# Designing an antibody against a bacterial 8-oxoguanine triphosphatase

The target is 7,8-dihydro-8-oxoguanine-triphosphatase from Paracoccaceae, and the binder is an antibody Fv, made of a heavy-chain and a light-chain variable domain. All the structures and outcomes here come from computation, with nothing measured in a lab.

Target sequence: MSGGFRVVGPLPDPVGWRGAAVLARDRQGRVLMQLRDDAAGIVAPGKWSLFGGGIEPGETPELAARREFREETGIDITADALHPLVMFASQARIDGVVHVFTLDRRVETGDVTLSEGAGFGFLTRSQVAQFDLIENFRGILLELEDF

Starting antibody: VH: QVQLVQSGAEVKKPGSSVKVSCKASGYTFLDHNIHWVRQAPGQGLEWIGYINPGNGKTEYNQKFKDKATITADESTNTAYMELSSLRSEDTAVYYCARKGPGLDYWGQGTLVTVSS VL: DIQMTQSPSTLSASVGDRVTITCSASSSVLFVHWYQQKPGKAPKLLIYTTLNLQSGVPARFSGSGSGTEFTLTISSLQPDDFATYYCHQGSRGTRTFGQGTKVEVK

Here is the predicted structure of the unmutated complex.
């Protein structure tokens, strides 16, 4: 259903924006996250987010996830390493939908070349519960209970 | 085929302890956390805590942090919950449940009765 | 901790009725799960992540909601549906259940 994504909560109708994000982990199971710039006019300023971005016209969610992840982290991933997880309504984009993939390959700090944002980190479960995350990402991560 | 089988009912005196077992089968034990939930007579459900059997990590409801100790034995696919310093208000049915999307499979429950 | 408050606490209904149970969270949560419990039995997962029916759950059950307000709907109540229903959140801190809603014969 929905390309293998579990739908979480009501989705907008019609969909006005589509995004894709990647859940990546290190060998310890910590989640790779971006600290967004704390600037006026950007989406979710100063919050922790998964790496990802908008799906372009004619682009599949999988292609967008790979492109955005590469652009933002410098990490090149193959299509067979991404697996659909969930999709949900965007908190920041009017009529938006976010598609979240899991990455079945581990990544490490040395693999990341950050191209934008205030920083990145591999967050523990306790940090995911306490840090200022985009709430929909927090909810999914804590529900997984696999880190 | 997923099954969680709990140990039998217990009658305990105040001040004693009890250890409830939860034997899992029909799935890979290390792949799913085991949660514990209690239900006092005529009352609702109350979350106690969970264990990740793969690494032994636990989280507890703060209310039960000094009452309950959750462990797991991967060699027997069994989770345990020990309740200490029992009081009459600890009388309840105690359930174990597997974590999937939500708590997708539950044990049959273990009645623990604390009476003098 | 997030408090989950269900309404109503008890609901009297007849077979064929449309039944709606609400669950209010004290702070925003992404989703809730819904459980059914019959006397003397363990709870049974009905709906996970607000919208999704667990395998084997009849299509007359549905869930909706977002933020702080969530609903479970039974479109046409059947004899098997007289039970107590719980909402559950696990996305923030201590996992909390609603206090339960008993659906009983009118």
């Amino acid at each position: 259903m929905s390309g293998g994504f579990r739908v979480v909560g009501p989705l907008p109708d019609p969909v006005g924006w589509r995004g894709a994000a990647v859940l990546a982990r290190d060998r310890q199971g910590r989640v790779l996250m971006q600290l967004r710039d704390d600037a006026a006019g950007i989406v979710a300023p100063g919050k922790w987010s998964l790496f990802g971005g908008g799906i372009e016209p004619g682009e599949t969610p999988e292609l967008a996830a790979r492109r955005e992840f590469r652009e933002e982290t410098g990490i090149d991933i193959t299509a067979d390493a991404l697996h659909p997880l969930v999709m949900f309504a965007s908190q920041a984009r009017i009529d938006g939908v976010v598609h979240v993939f899991t990455l079945d390959r581990r990544v490490e700090t040395g693999d990341v070349t950050l191209s934008e944002g205030a920083g990145f980190g591999f967050l523990t479960r306790s940090q995911v519960a306490q840090f200022d995350l985009i709430e929909n990402f927090r909810g999914i991560l804590l529900e997984l209970e696999d880190f | 085929q997923v099954q969680l089988v709990q140990s039998g009912a217990e009658v305990k005196k105040p001040g004693s302890s009890v250890k409830v077992s939860c034997k899992a089968s029909g799935y890979t034990f290390l792949d799913h956390n085991i949660h514990w939930v209690r239900q006092a007579p005529g009352q609702g459900l109350e979350w106690i805590g969970y264990i990740n059997p793969g690494n032994g990590k636990t989280e507890y409801n703060q209310k039960f942090k000094d009452k309950a100790t959750i462990t797991a034995d991967e060699s027997t696919n069994t989770a345990y919950m020990e309740l200490s310093s029992l009081r009459s208000e600890d009388t309840a049915v105690y359930y174990c449940a597997r974590k999937g999307p939500g708590l997708d499979y539950w044990g049959q429950g273990t009645l623990v009765t604390v009476s003098s | 901790d997030i408090q989950m408050t269900q309404s109503p606490s008890t609901l009297s209904a007849s077979v064929g009725d449309r039944v709606t149970i609400t669950c209010s969270a004290s702070s925003s949560v992404l989703f809730v799960h819904w459980y059914q419990q019959k006397p003397g039995k363990a709870p049974k997962l009905l709906i996970y992540t607000t919208l999704n029916l667990q395998s084997g759950v009849p299509a007359r059950f549905s869930g909706s909601g977002s933020g702080t307000e969530f609903t479970l709907t039974i479109s046409s109540l059947q004899p098997d549906d007289f039970a107590t229903y719980y909402c559950h959140q696990g996305s923030r801190g201590t996992r909390t259940f609603g206090q339960g809603t008993k659906v009983e014969v009118k």

The site brings together the target's loop from Arg6 to Pro10, Phe88 on a strand, and a largely helical stretch running from Arg125 to the loop residue Glu145. Numbering is sequential along each chain and follows no antibody scheme.

At the start, light-chain Leu30 and Phe31 rest against the surface around target Val8 and Gly139. Heavy-chain Lys99 forms a salt bridge with target Glu143, light-chain Arg95 with Glu145, and heavy-chain Glu59 with Arg125. Each round edits the best design so far, called the reference, and is judged against it.

## Round 1: Light-chain Arg92 to Lys

Changing light-chain Arg92 to Lys, in CDR-L3, is expected to leave the complex about as stable as before. Arg92 sits near target Arg138, positive charge against positive charge. Lys92 avoids that encounter but only grazes target Glu135. Heavy-chain Lys57 also loses its proximity to target Arg125.

Easing these repulsions brings no clear gain, perhaps because long, flexible side chains already tolerate them. The starting design remains the reference.

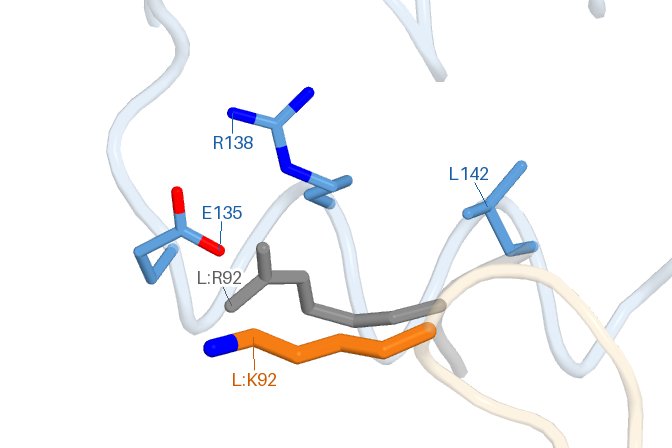
Light-chain Arg92 to Lys, with the old side chain in gray, the new one in orange, and target Glu135, Arg138 and Leu142 in blue. Throughout, dashed lines are the polar contacts of just the one model drawn; the text goes by what most predictions agree on, which may be fewer bonds.

## Round 2: Light-chain Gly93 to Ser

Following the edit of light-chain Gly93 to Ser, the antibody is predicted to bind more tightly. This CDR-L3 glycine has no lasting contact with the target, and the serine merely brushes Ala129 and Leu142. More happens around it: light-chain Arg95 gains a hydrogen bond to the target's Leu142 backbone, and heavy-chain Glu59 settles against target Arg125, while light-chain Leu30 and Ser91 ease away from Gly139.

Serine allows fewer backbone shapes than glycine, so it may steady the loop in a useful position. Ser93 joins the reference.

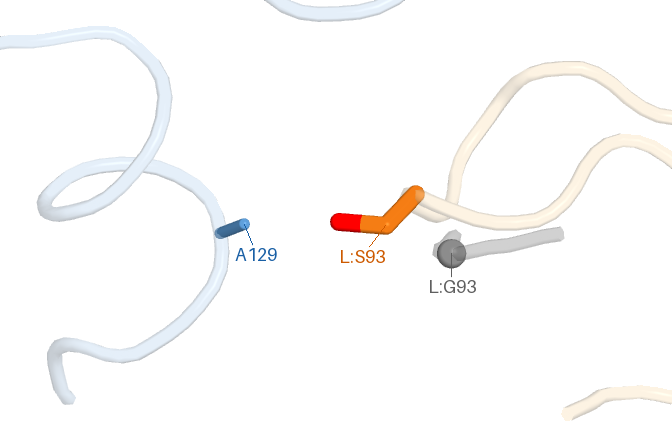
Light-chain Gly93 to Ser, shown with target Ala129.

## Round 3: Light-chain Leu51 to Phe

For light-chain Leu51 to Phe, in CDR-L2, the prediction is weaker binding. Leu51 lies against target Gly9, and the larger ring reaches Val7 as well. However, neighboring light-chain Asn52 loses its packing against target Arg6, as does heavy-chain Glu59 against Arg125.

A rigid ring may fit this loop less comfortably than leucine, gaining surface at the expense of other contacts. Leu51 stays.

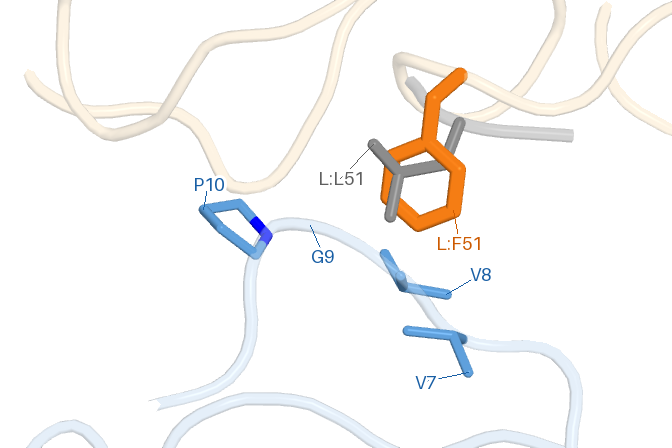
Light-chain Leu51 to Phe beside target Val7, Val8, Gly9 and Pro10.

## Round 4: Light-chain His33 to Arg

What light-chain His33 to Arg does, in the model, is leave binding roughly where it was. His33, in CDR-L1, hydrogen-bonds to target Glu143. The longer, positively charged arginine instead forms a salt bridge with Glu145, and the antibody docks in a different pose.

Arginine is a natural partner for an acidic patch, but with the whole pose changing, this is no clean comparison of two bonds. The reference keeps His33.

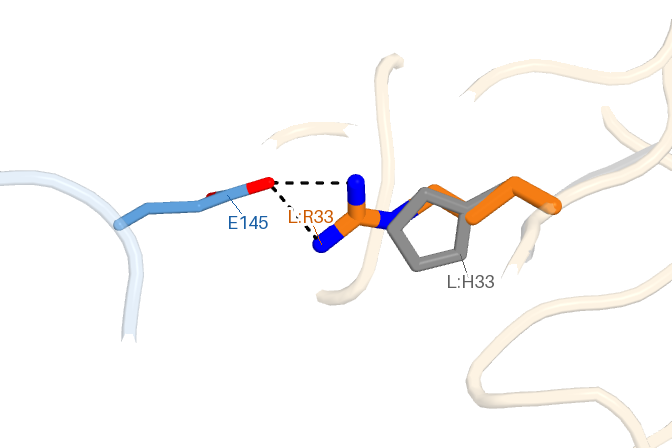
Light-chain His33 to Arg with target Glu145, the old binder laid onto the new pose.

## Round 5: Light-chain Gly90 to Ser

If we edit light-chain Gly90 to Ser, we see tighter predicted binding. The glycine, in CDR-L3, makes only glancing contact with target Leu142 and Glu143. Serine adds a hydrogen bond to Glu143, with no notable changes elsewhere.

A carboxylate can accept hydrogen bonds from several directions, and this small hydroxyl seems to supply one without crowding its neighbors. Ser90 is carried forward alongside Ser93.

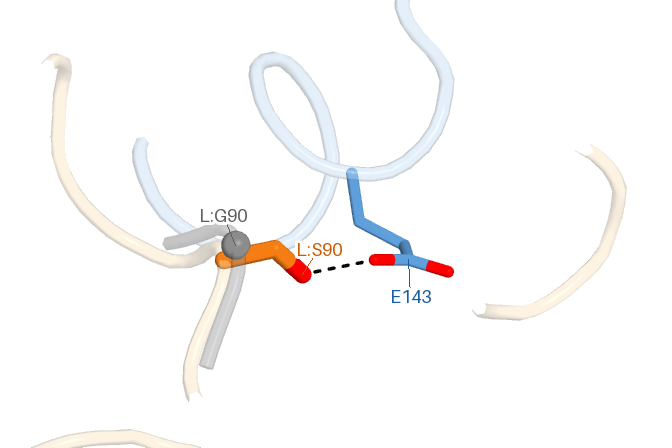
Light-chain Gly90 to Ser next to target Glu143.

## Round 6: Heavy-chain Gly54 to Ala

Heavy-chain Gly54 to Ala is expected to leave the strength of the complex essentially unchanged. Neither residue makes a persistent contact with the target from this spot in CDR-H2, so the added methyl group apparently has nothing to engage or disturb. The reference retains Gly54.

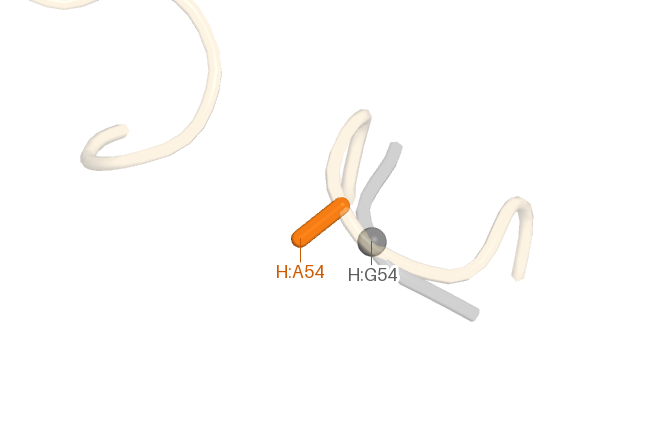
Heavy-chain Gly54 to Ala, with no target residue near enough to draw.

## Round 7: Light-chain Phe31 to Tyr

After light-chain Phe31 to Tyr, the antibody is predicted to bind far less tightly. Phe31, in CDR-L1, nestles against target Val8, Gly139 and Glu143. Tyrosine still packs against Val8 and Glu143, and it adds hydrogen bonds to Glu143 and the Gly139 backbone. Meanwhile, heavy-chain Lys99 loses its packing against Glu143.

New hydrogen bonds alone would suggest a gain, so the contacts do not fully explain so large a drop. The site may fit phenylalanine closely, making an extra hydroxyl costly to accommodate and to strip of water. Phe31 stays.

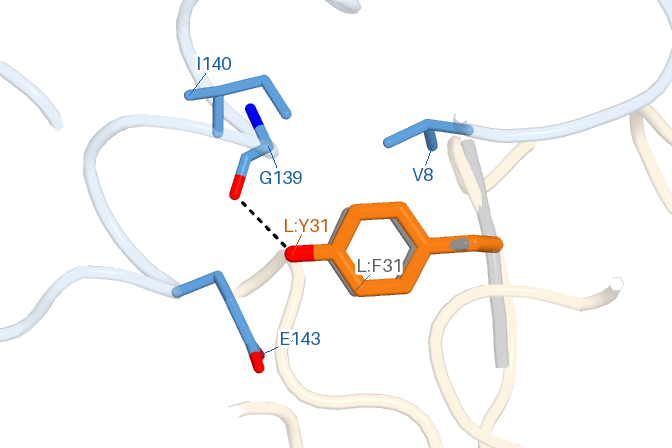
Light-chain Phe31 to Tyr among target Val8, Gly139, Ile140 and Glu143.

## Round 8: Light-chain Ser93 to Gly

For light-chain Ser93 to Gly, the computed verdict is weaker binding. This reverses round 2, now with Ser90 present. Glycine still skims target Leu142 but no longer reaches Ala129. Light-chain Arg95 loses its hydrogen bond to the Leu142 backbone and its packing against Glu145, and it sits near the like-charged target Arg125.

That backbone bond arrives with Ser93 and leaves with it, supporting the idea that the serine helps position Arg95. The reference keeps Ser93.

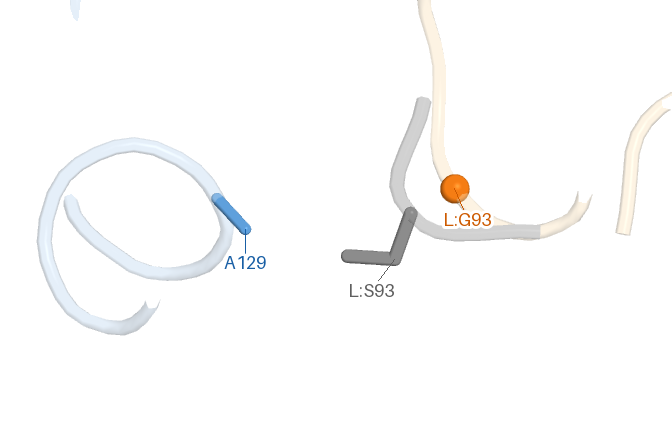
Light-chain Ser93 to Gly, shown with target Ala129.

## Round 9: Light-chain Ser91 to Tyr

The effect of light-chain Ser91 to Tyr is to reduce predicted binding. Ser91, in CDR-L3, sits lightly against target Arg138, Gly139 and Leu142. Tyrosine spreads over Glu135, Arg138 and Gly139, and hydrogen-bonds to Glu135 through both side chain and backbone. Yet light-chain Arg95 again loses its bond to the target's Leu142 backbone.

The extra bulk may shift the loop enough to outweigh the new contacts. Ser91 remains.

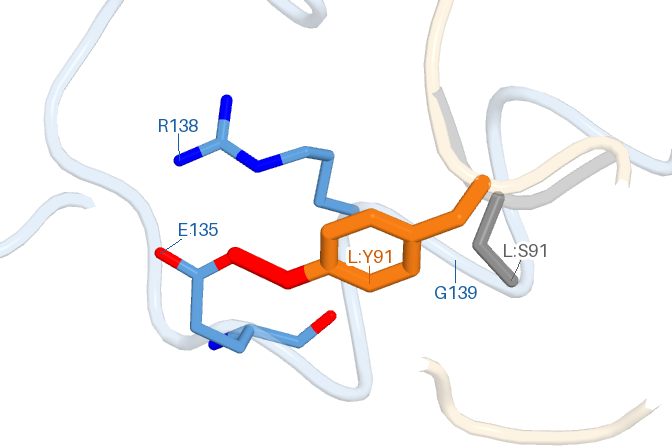
Light-chain Ser91 to Tyr against target Glu135, Arg138 and Gly139.

## Round 10: Light-chain Ser91 to Glu

If we instead edit light-chain Ser91 to Glu, the model gives much looser binding. Where serine makes only light contact, glutamate presses against target Gly139 and brings its negative charge close to Glu135. It forms no salt bridge with nearby Arg138, and light-chain Arg95 ends up near target Arg125.

Together with round 9, this suggests that the position prefers a small side chain, with charge repulsion probably adding to the penalty here. The reference is unchanged.

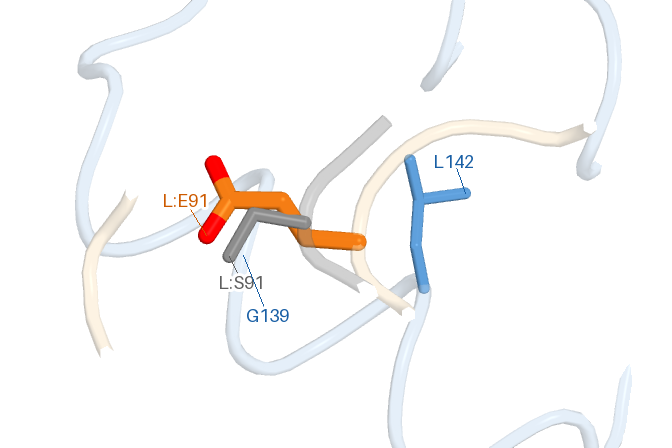
Light-chain Ser91 to Glu near target Gly139 and Leu142.

## Round 11: Light-chain Val29 to Leu

Light-chain Val29 to Leu is expected to strengthen the complex. Neither side chain keeps up any contact with the target, so the contacts offer no explanation.

The position comes just before Leu30 and Phe31 in CDR-L1, and leucine may support that loop better from within the antibody. Leu29 enters the reference.

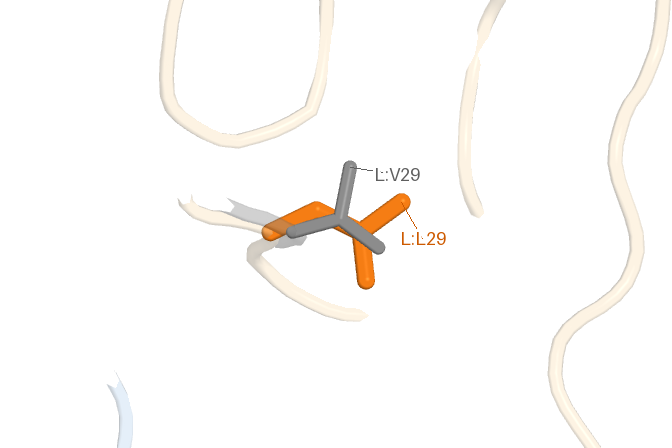
Light-chain Val29 to Leu, with no target residue close enough to show.

## Round 12: Heavy-chain Tyr50 to Asp

With heavy-chain Tyr50 changed to Asp, the antibody is predicted to hold the target less tightly. Tyr50, in CDR-H2, hydrogen-bonds to target Arg125 and lies against Glu145. Aspartate makes a salt bridge with Arg125 but puts negative charge beside Glu145. Hydrogen bonds also disappear between heavy-chain Asn33 and the Glu145 backbone, and between the heavy-chain Thr58 backbone and Arg125.

Between opposite charges, neutral tyrosine can engage both, whereas aspartate probably attracts one while repelling the other. Tyr50 stays.

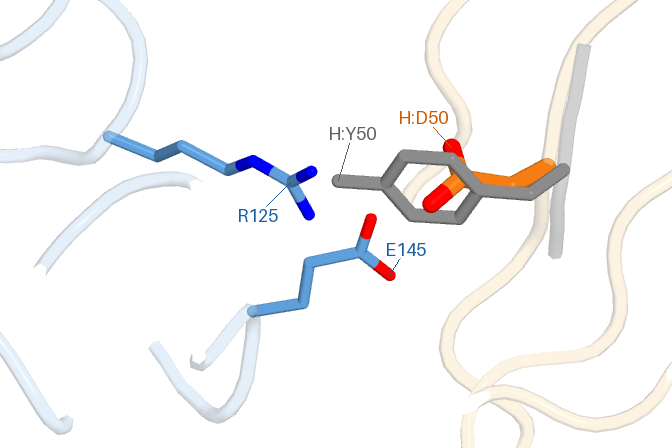
Heavy-chain Tyr50 to Asp with target Arg125 and Glu145.

## Round 13: Light-chain Phe31 to Ile

For light-chain Phe31 to Ile, the forecast is weaker binding. Isoleucine keeps the contacts with target Val8 and Glu143 but trades Gly139 for Ile140. Light-chain Thr50 gains contact with target Gly9, while light-chain Ser66 loses its packing against Pro10.

Being nonpolar is apparently not enough. A flat ring can lie closely over a glycine in a way that a branched side chain may not. Phenylalanine, favored over both tyrosine and isoleucine, is retained.

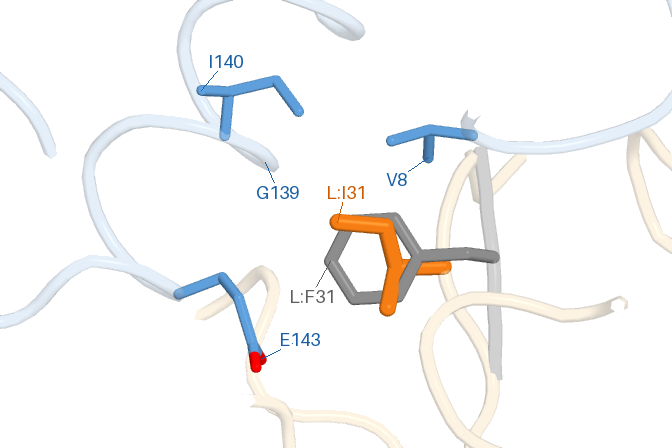
Light-chain Phe31 to Ile among target Val8, Gly139, Ile140 and Glu143.

## Round 14: Light-chain Thr49 to Val

What light-chain Thr49 to Val does is lower the predicted affinity. Thr49, in CDR-L2, rests against target Val8. Valine, nearly the same shape, keeps that contact and also packs against Arg6.

These contacts do not account for the decline. Threonine's hydroxyl may be useful to the antibody's own loop or to the surrounding water. The reference keeps Thr49.

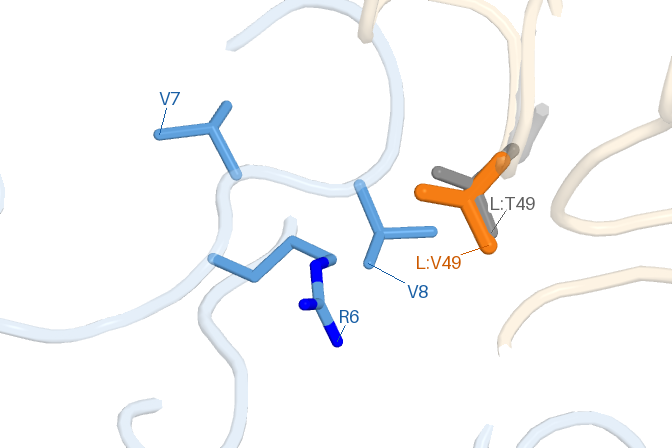
Light-chain Thr49 to Val beside target Arg6, Val7 and Val8.

## The resulting design

The best design is the one from round 11, carrying light-chain Val29 to Leu, Gly90 to Ser and Gly93 to Ser. It is predicted to bind far better than the starting antibody, and its interface is modelled with confidence.

Final antibody: VH: QVQLVQSGAEVKKPGSSVKVSCKASGYTFLDHNIHWVRQAPGQGLEWIGYINPGNGKTEYNQKFKDKATITADESTNTAYMELSSLRSEDTAVYYCARKGPGLDYWGQGTLVTVSS VL: DIQMTQSPSTLSASVGDRVTITCSASSSLLFVHWYQQKPGKAPKLLIYTTLNLQSGVPARFSGSGSGTEFTLTISSLQPDDFATYYCHQSSRSTRTFGQGTKVEVK

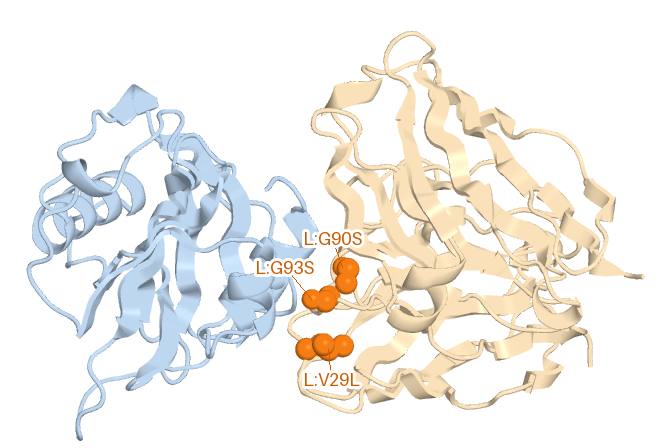
The whole final complex, with the target in pale blue, the binder in pale orange and the side chains that differ from the start as orange spheres.

## What this target wants from a binder

The predictions favor surrounding target Glu143 and Glu145 with hydrogen-bond donors and positive charge. Glu143 is held by heavy-chain Lys99, the heavy-chain Gly102 backbone, and light-chain His33 and Ser90. Glu145 is held by heavy-chain Asn33 and His35 and light-chain Arg95. Nearby, target Arg125 pairs with heavy-chain Glu59 and a neutral Tyr50.

Around target Val8, Gly139 and Ile140, the models favor well-fitted nonpolar side chains, with light-chain Leu30 and especially the plain ring of Phe31. Along the target's Arg6 to Pro10 loop, they prefer light-chain Thr49 and Leu51 to the replacements tried. In CDR-L3, small serines do best at positions 90, 91 and 93, and leucine at light-chain 29 appears to help indirectly.

The predictions argue against acidic side chains near target Glu135 or Glu145, aromatic bulk at light-chain 51 or 91, and a hydroxyl on the ring at light-chain 31. Above all, they favor small additions that preserve the contacts already in place.